Client: The target is an Ignavibacteria lipoprotein SmpA/OmlA domain-containing protein: MKKKFLFITLTLAILTSSGCYTVNTLKDQLQNWMGRTETELIHSWGAPSRDYPDGKGGKILIYNEKDYDGSTRIIQMYINKESKIYYFQVRWE

The starting binder is this antibody Fv: VH: QVQLVQSGAEVKKPGASVKVSCKASGYTFTDYFMHWVRQAPGQGLEWMGETLPNLGETTYNEKFKGKATMTRDTSTSTAYMELSSLRSEDTAVYYCTISEIPKFYLDYWGQGTLVTVSS VL: DIVMTQTPLSLSVTPGQPASISCRSSQSLLYSDGENRLEWYLQKPGQSPKLLIYKASNRYSGVPDRFSGSGSGTDFTLKISRVEAEDVGVYYCFQNLEQPYTFGQGTKLEIK

Predicted structure:
Amino acid sequence: MKKKFLFITLTLAILTSSGCYTVNTLKDQLQNWMGRTETELIHSWGAPSRDYPDGKGGKILIYNEKDYDGSTRIIQMYINKESKIYYFQVRWE
Amino acid sequence: QVQLVQSGAEVKKPGASVKVSCKASGYTFTDYFMHWVRQAPGQGLEWMGETLPNLGETTYNEKFKGKATMTRDTSTSTAYMELSSLRSEDTAVYYCTISEIPKFYLDYWGQGTLVTVSS
Amino acid sequence: DIVMTQTPLSLSVTPGQPASISCRSSQSLLYSDGENRLEWYLQKPGQSPKLLIYKASNRYSGVPDRFSGSGSGTDFTLKISRVEAEDVGVYYCFQNLEQPYTFGQGTKLEIK
Repeated sequence: MKKKFLFITLTLAILTSSGCYTVNTLKDQLQNWMGRTETELIHSWGAPSRDYPDGKGGKILIYNEKDYDGSTRIIQMYINKESKIYYFQVRWE
Repeated sequence: QVQLVQSGAEVKKPGASVKVSCKASGYTFTDYFMHWVRQAPGQGLEWMGETLPNLGETTYNEKFKGKATMTRDTSTSTAYMELSSLRSEDTAVYYCTISEIPKFYLDYWGQGTLVTVSS
Repeated sequence: DIVMTQTPLSLSVTPGQPASISCRSSQSLLYSDGENRLEWYLQKPGQSPKLLIYKASNRYSGVPDRFSGSGSGTDFTLKISRVEAEDVGVYYCFQNLEQPYTFGQGTKLEIK
């Protein structure tokens, strides 16, 4: 099973309720990653779809996943120059 | 459609402060970086800093630390830039502009706000 | 800071003739994904800047195909194959690799 399905299965038991439940649970899970290493993230989530420079000697890892409604979930994990996760953003397209 | 509408021109005396606003519409306000760019009369463009998506941390070009303060009000989808202790060399047009990941480019700009500092 | 140097600073072109603008950066703009973090903007008289080219060579939506960007690393070029009257304004290169993000000085394009 592809590593992107981990996000779907991780939130599936919560998706039996409103989209507000899904967003809050995802943000809580992402918050638990703050301070962890890029290596730990890649080991758990696999390779990102792409990465961008954060302008500060670090990078922004981008994970894309299609939701059931055809929207794309974009998760951005900010990695500092010490290879630690320091920020995140999630949005839908 | 995406729009960034800035507050009107200001004339200020040296030593005063000014707060320029940038009202956003047509997109989810907290999903985008907000940037501020300065252009002195007859001069080029100068990046001043940015507000990050989501929680809105601000990063400044070191040149403008202590001069500029960038804030926002997410309930009104409005970004602000305050310039303190104004001097004649602060006379410029100030633009707000946005970017998003994965497209890091500045594809939508406000109309600009002229701030004139004169005695 | 990454210094962006444009040449020429001013350019006067007969309509229908080509134009070429150079931009050099003090450091490589090539990121580990193989893409250059270099953009071109046009500011027409009395207007806000508008994006023309991103990642050194990609035309933004709605930009005429007479505009092209090329180059890699530290040396970049914007070309206009046939200049039209609507192309008048100031052209800026811009790097978004490393903060503070920086523009070139600008190249003013005029019609002869």

Where do they meet?

Consultant: Mostly on the target's strands. I mark binder residues HC or LC, for heavy or light chain, and leave target residues unprefixed, numbering each chain sequentially. HC CDR2 lies against Y87, F88 and Q89, while HC D31 and HC E100 meet R91. HC CDR3 covers Y52 and I60, and the LC loops follow D51 through K56. All structures and binding changes here are computed, not measured in a lab.

Client: In the first trial, should HC D31->S + LC Y31->M + LC D33->S + LC E98->I be considered a downgrade from the start?

Consultant: Yes, a predicted downgrade. LC M31 keeps P53 but loses the tyrosine's hydrogen bonds to D51 and the Y52 backbone, and HC S31 no longer reaches R91. Either loss could matter. The start remains the current lead.

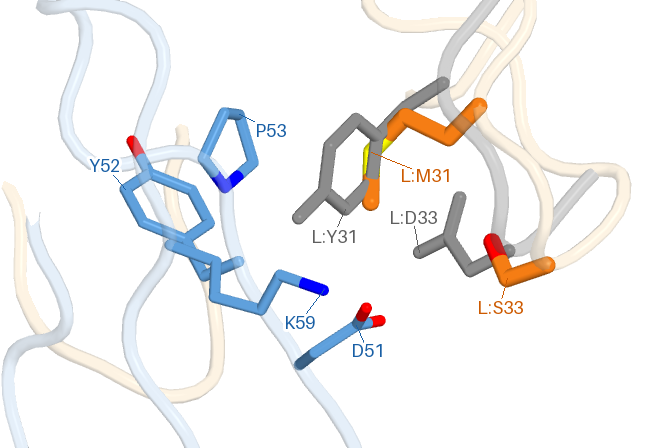
LC Y31->M + LC D33->S near D51, Y52 and P53, with old side chains gray, new ones orange and target residues blue. These views use one predicted model apiece and draw its polar contacts as dashes; some don't hold up in repeat predictions, and the text doesn't count them.

Client: Does HC E100->L + LC Y31->V reduce affinity?

Consultant: Yes, predicted affinity falls sharply. The variant cannot be placed reliably, but leucine cannot replace the salt bridge from HC E100 to R91, and valine lacks the ring that lies against Y52 and P53.

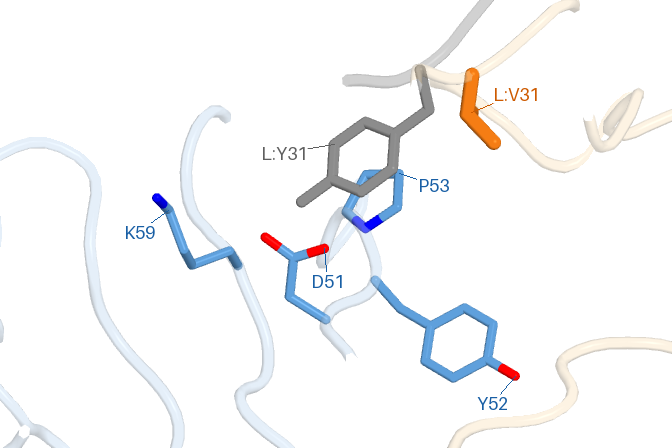
LC Y31->V beside D51, Y52 and P53.

Client: Does HC P102->F tighten or loosen the modelled complex?

Consultant: It loosens it greatly in the model, leaving the binding geometry uncertain. The proline rests against Y52 and hydrogen-bonds to it through its backbone. Phenylalanine may be too bulky, or may let the loop lose its shape.

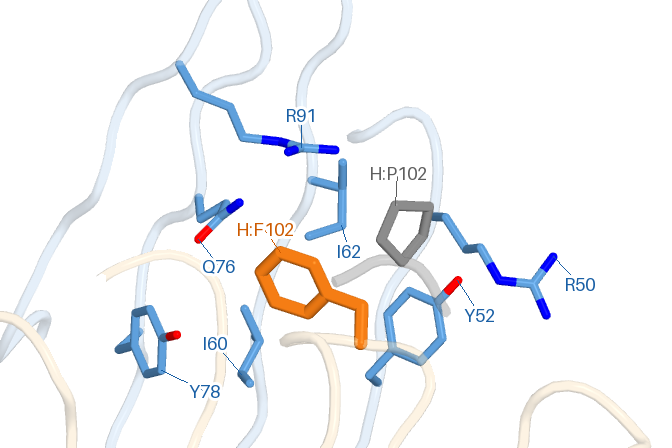
HC P102->F with Y52, I60 and I62.

Client: Would HC L55->F + HC G56->L + LC Y31->F + LC E98->D be preferred over the current lead?

Consultant: No, the lead is predicted to bind far better. HC L55 and HC G56 form backbone hydrogen bonds to Y87, which added bulk might disrupt. Without a dependable structure, that is conjecture.

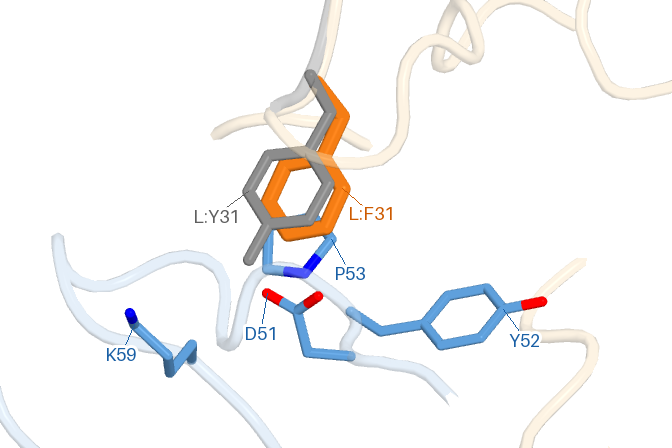
LC Y31->F near D51, Y52 and P53, overlaid on the earlier design's pose.

Client: What is the expected outcome of LC Y31->R + LC D33->I?

Consultant: Probably much diminished binding, with no trustworthy arrangement predicted. A flexible, charged arginine may be a poor substitute for the ring against Y52 and P53. The original LC D33 only grazes D51.

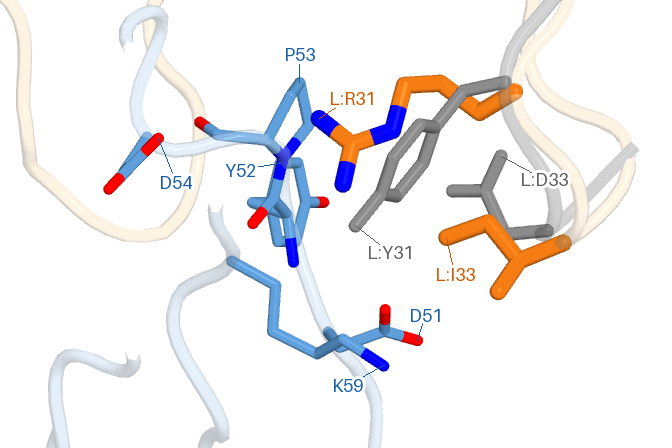
LC Y31->R + LC D33->I near D51, P53 and K59, overlaid on the earlier design's pose.

Client: What does HC T59->S + HC P102->Q + HC F104->Y + LC E98->Y do to the strength of the complex?

Consultant: It weakens the predicted complex severely, and the new contacts are uncertain. HC P102 and HC F104 both lean on Y52, so added polarity may disturb that patch.

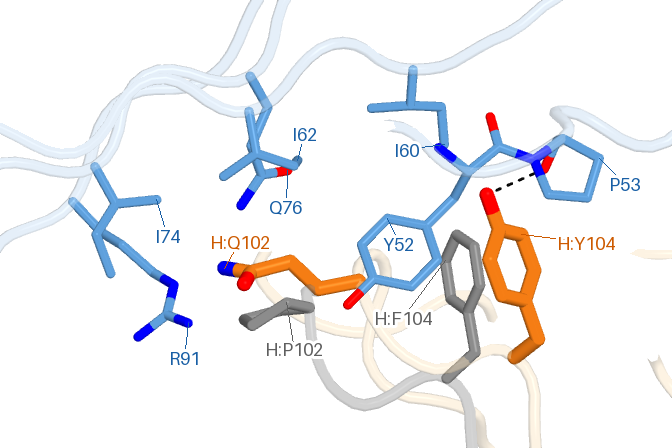
HC P102->Q + HC F104->Y around Y52 and I60.

Client: Is HC N54->H + LC Y31->I a downgrade?

Consultant: Yes, a large predicted one. It removes the asparagine bonded to the F88 backbone and the tyrosine bonded to D51. The variant's placement is too doubtful to show what replaces them.

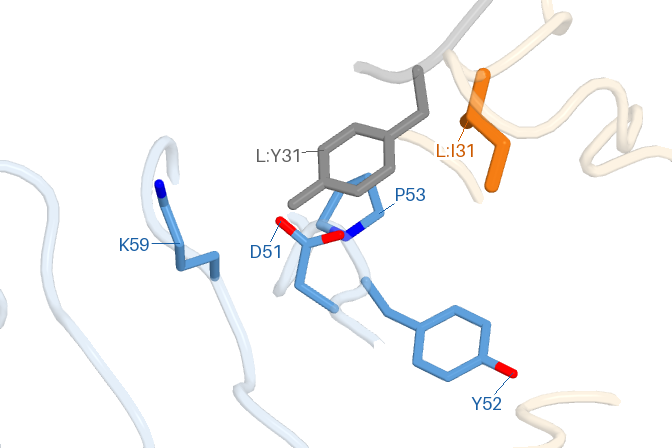
LC Y31->I beside D51, Y52 and P53.

Client: Does HC D31->S + HC F33->W + HC G56->L + LC Y31->P reduce affinity?

Consultant: Yes, computed affinity drops steeply, and no convincing fit emerges. Contacts with R91, Y87 and Y52 are all at risk, so no single swap can be blamed.

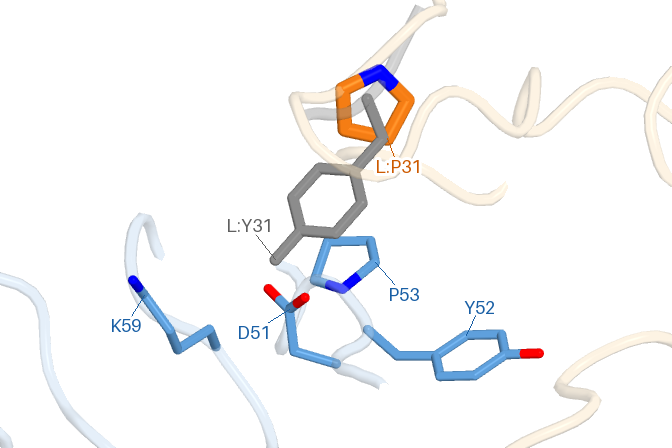
LC Y31->P near Y52 and P53, overlaid on the earlier design's pose.

Client: Does HC N54->G tighten or loosen the complex?

Consultant: It tightens the modelled complex and becomes the current lead. Glycine gives up the hydrogen bond to F88, and LC Y31 loses its hydrogen bonds too. However, HC D31 gains a salt bridge to R91, HC F33 meets I60, and HC L52 meets Y78. Glycine may free the loop to settle differently.

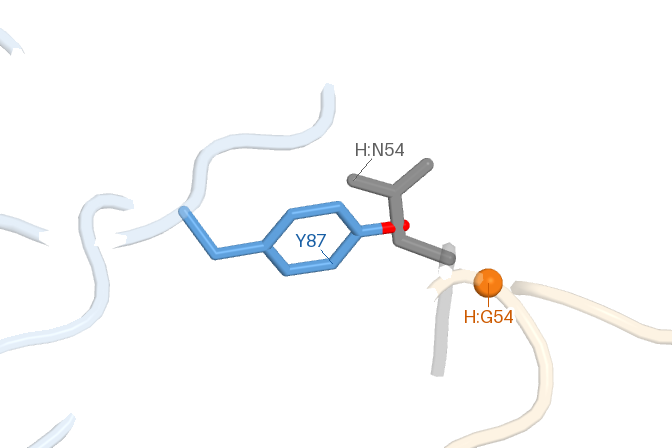
HC N54->G near Y87, with the old binder overlaid on the new pose.

Client: Would HC F33->Y + HC I101->R be preferred over that lead?

Consultant: No, the lead is expected to bind far better. HC Y33 trades I60 contact for a hydrogen bond to Y78. HC R101 lies against Q89, abandoning the isoleucine's contacts with Q76, Y78 and R91. Its positive charge may be unwelcome near R91, which also loses its bridge to HC D31.

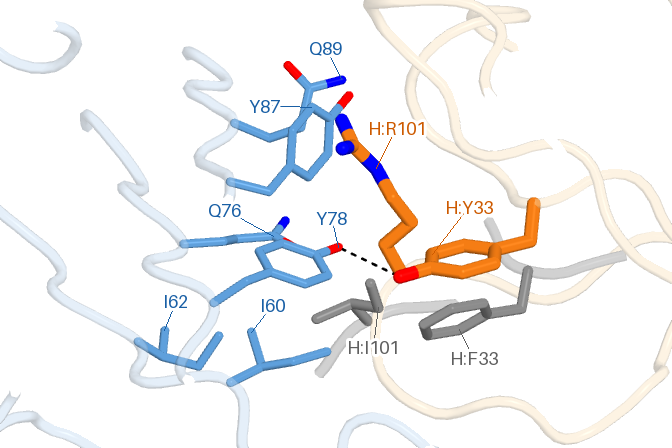
HC F33->Y + HC I101->R among I60, Q76, Y78 and Q89.

Client: What should we expect from LC Y31->W + LC R37->Y?

Consultant: Improved binding is predicted, and both swaps carry forward. LC W31 covers Y52 and P53 and reaches K59 in place of D51. LC Y37 keeps P53 while removing a positive charge near R50. A broader ring and less repulsion could both help, though this trial cannot separate them.

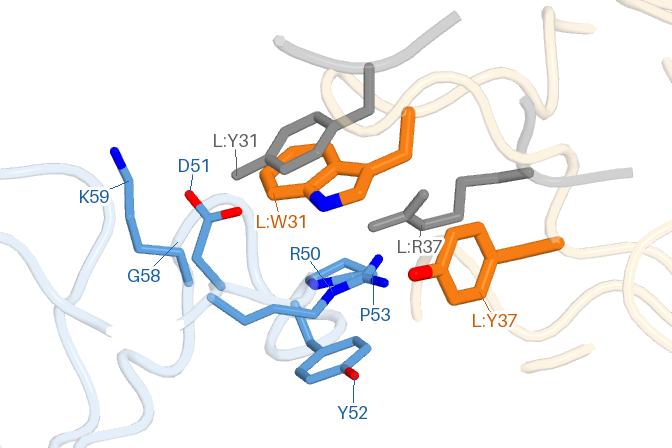
LC Y31->W + LC R37->Y with R50, Y52, P53 and K59.

Client: What does HC L55->M + HC E57->D + HC T59->S + LC Y37->W do to the complex?

Consultant: It strengthens it in the prediction, so all four join the current lead. HC M55 adds F88 to its Y87 contact, HC D57 gains a backbone hydrogen bond to Y87, and LC W37 spans Y52 as well as P53. Together these seem to outweigh the hydrogen bond to K56 lost at HC S59.

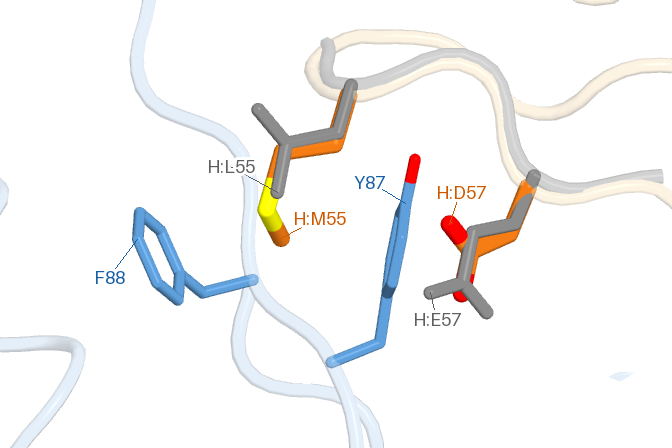
HC L55->M + HC E57->D beside Y87 and F88.

Client: Should HC G56->S + HC D57->M + HC S59->W + HC P102->H count as a downgrade?

Consultant: Yes, a major predicted downgrade, with no reliable structure to inspect. The swaps alter both the turn bonded to Y87 and the proline against Y52, so loop shape may suffer in either place.

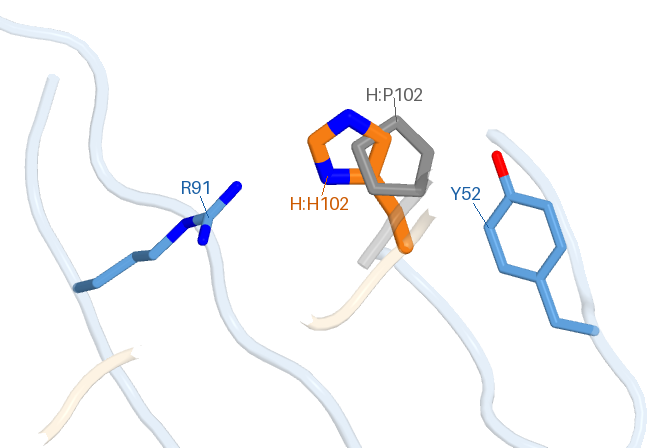
HC P102->H near Y52 and R91, overlaid on the earlier design's pose.

Client: Does HC D31->S + LC D33->N lower affinity?

Consultant: Yes, predicted affinity decreases. HC S31 loses the hydrogen bond to Q89, and LC N33 loses the salt bridge to R50, although LC E35 takes that up. HC E100 also loses its bridge to R91. Acidic side chains appear to suit these arginines.

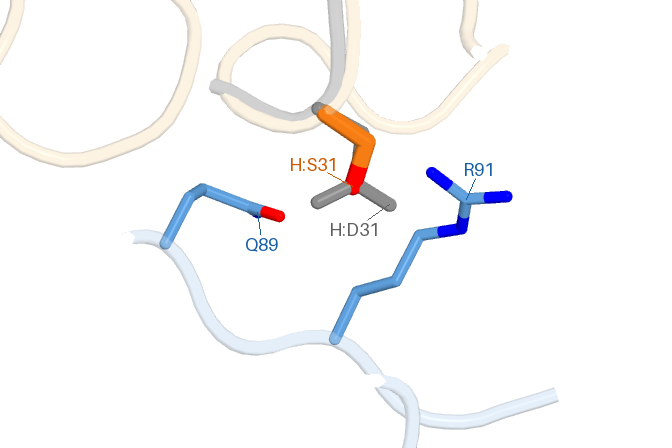
HC D31->S beside Q89 and R91.

Client: Does HC F104->Y tighten or loosen the complex?

Consultant: It loosens the modelled complex considerably. Either ring touches Y52, so local contacts do not explain it. Elsewhere, HC CDR2 loses contacts with Y78, Y87 and F88, suggesting that accommodating the hydroxyl shifts the binder.

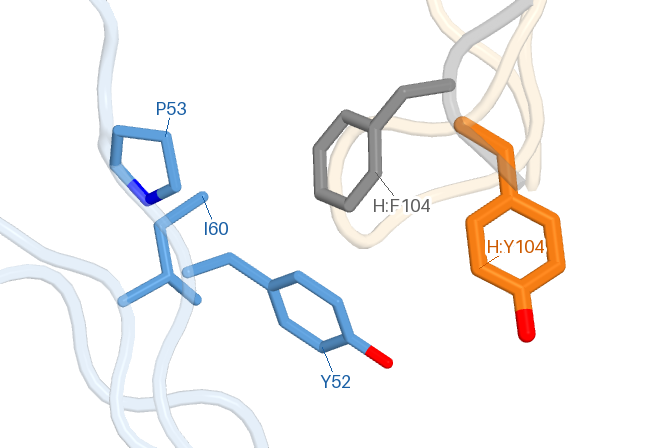
HC F104->Y with Y52, P53 and I60.

Client: Would HC G54->H + HC M55->I + HC E100->Q + LC Q99->T be preferred over the current lead?

Consultant: No, the lead's predicted binding is far better. HC Q100 cannot keep the R91 salt bridge, and HC I55 misses F88. HC H54 meets F88 and Q89, and LC T99 adds a hydrogen bond to the G55 backbone, but these gains apparently fall short.

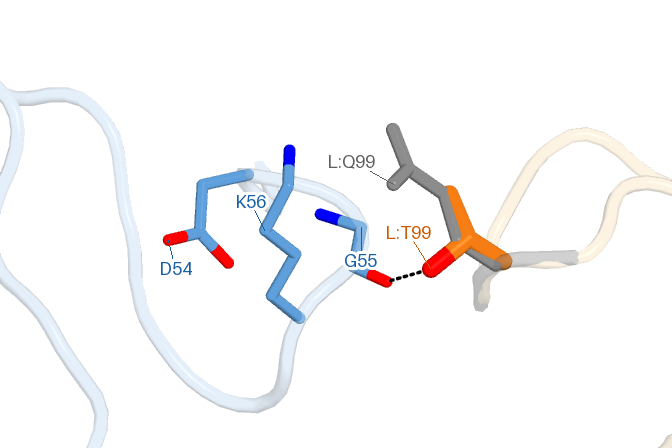
LC Q99->T beside D54, G55 and K56.

Client: What is the expected outcome of HC D57->P + HC F104->N?

Consultant: Diminished binding is expected. HC N104 still touches Y52, but HC P57 loses the backbone hydrogen bond to Y87, and HC M55 no longer nestles against Y87 and F88. Proline may distort that turn, though the trial does not isolate it.

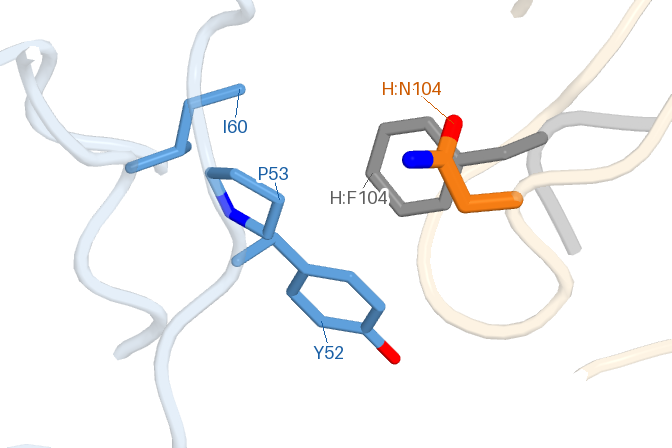
HC F104->N with Y52, P53 and I60.

Client: What does HC P53->A do to the strength of the complex?

Consultant: It greatly weakens the computed complex. Alanine loses the proline's Q89 contact and backbone hydrogen bond to Y87, and HC G56 and HC D57 lose their bonds to Y87 too. The rigid proline probably holds the whole turn in position.

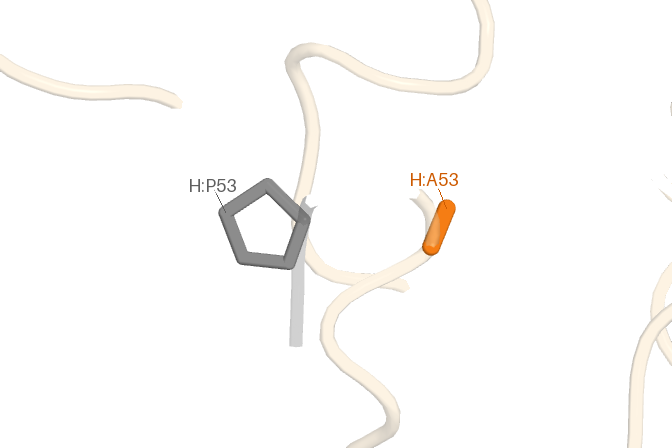
HC P53->A, with the old binder overlaid on the new pose and no target residue close enough to draw.

Client: Which design comes out best overall?

Consultant: The one carrying HC N54->G + HC L55->M + HC E57->D + HC T59->S + LC Y31->W + LC R37->W. It is predicted to bind far better than the start, with a confidently modelled interface.

Its sequence is: VH: QVQLVQSGAEVKKPGASVKVSCKASGYTFTDYFMHWVRQAPGQGLEWMGETLPGMGDTSYNEKFKGKATMTRDTSTSTAYMELSSLRSEDTAVYYCTISEIPKFYLDYWGQGTLVTVSS VL: DIVMTQTPLSLSVTPGQPASISCRSSQSLLWSDGENWLEWYLQKPGQSPKLLIYKASNRYSGVPDRFSGSGSGTDFTLKISRVEAEDVGVYYCFQNLEQPYTFGQGTKLEIK

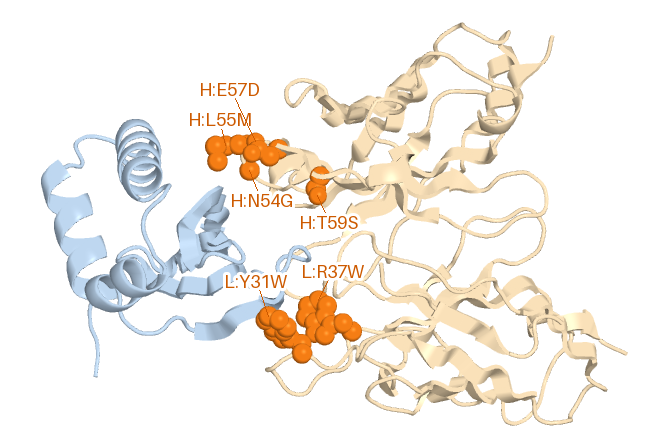
The final complex, with the target pale blue, the binder pale orange and side chains that differ from the start as orange spheres.

Client: So what does this target want from a binder?

Consultant: The predictions favor broad aromatic rings, LC W31 and LC W37, over Y52 and P53, with nonpolar HC I101, HC P102 and HC F104 also gathered around Y52. At Y87 they favor a turn offering backbone hydrogen bonds, built from rigid HC P53, small HC G54 and HC G56, HC D57, and HC M55 reaching F88. They also favor acids facing the arginines: HC D31 and HC E100 at R91, and LC D33 at R50.

The clearest swaps to avoid, each tried alone, are HC P53->A, HC P102->F and HC F104->Y. Combined swaps argue more tentatively against nonaromatic replacements for LC W31, side chains in place of HC G56, arginine in place of HC I101, and neutralizing those acids.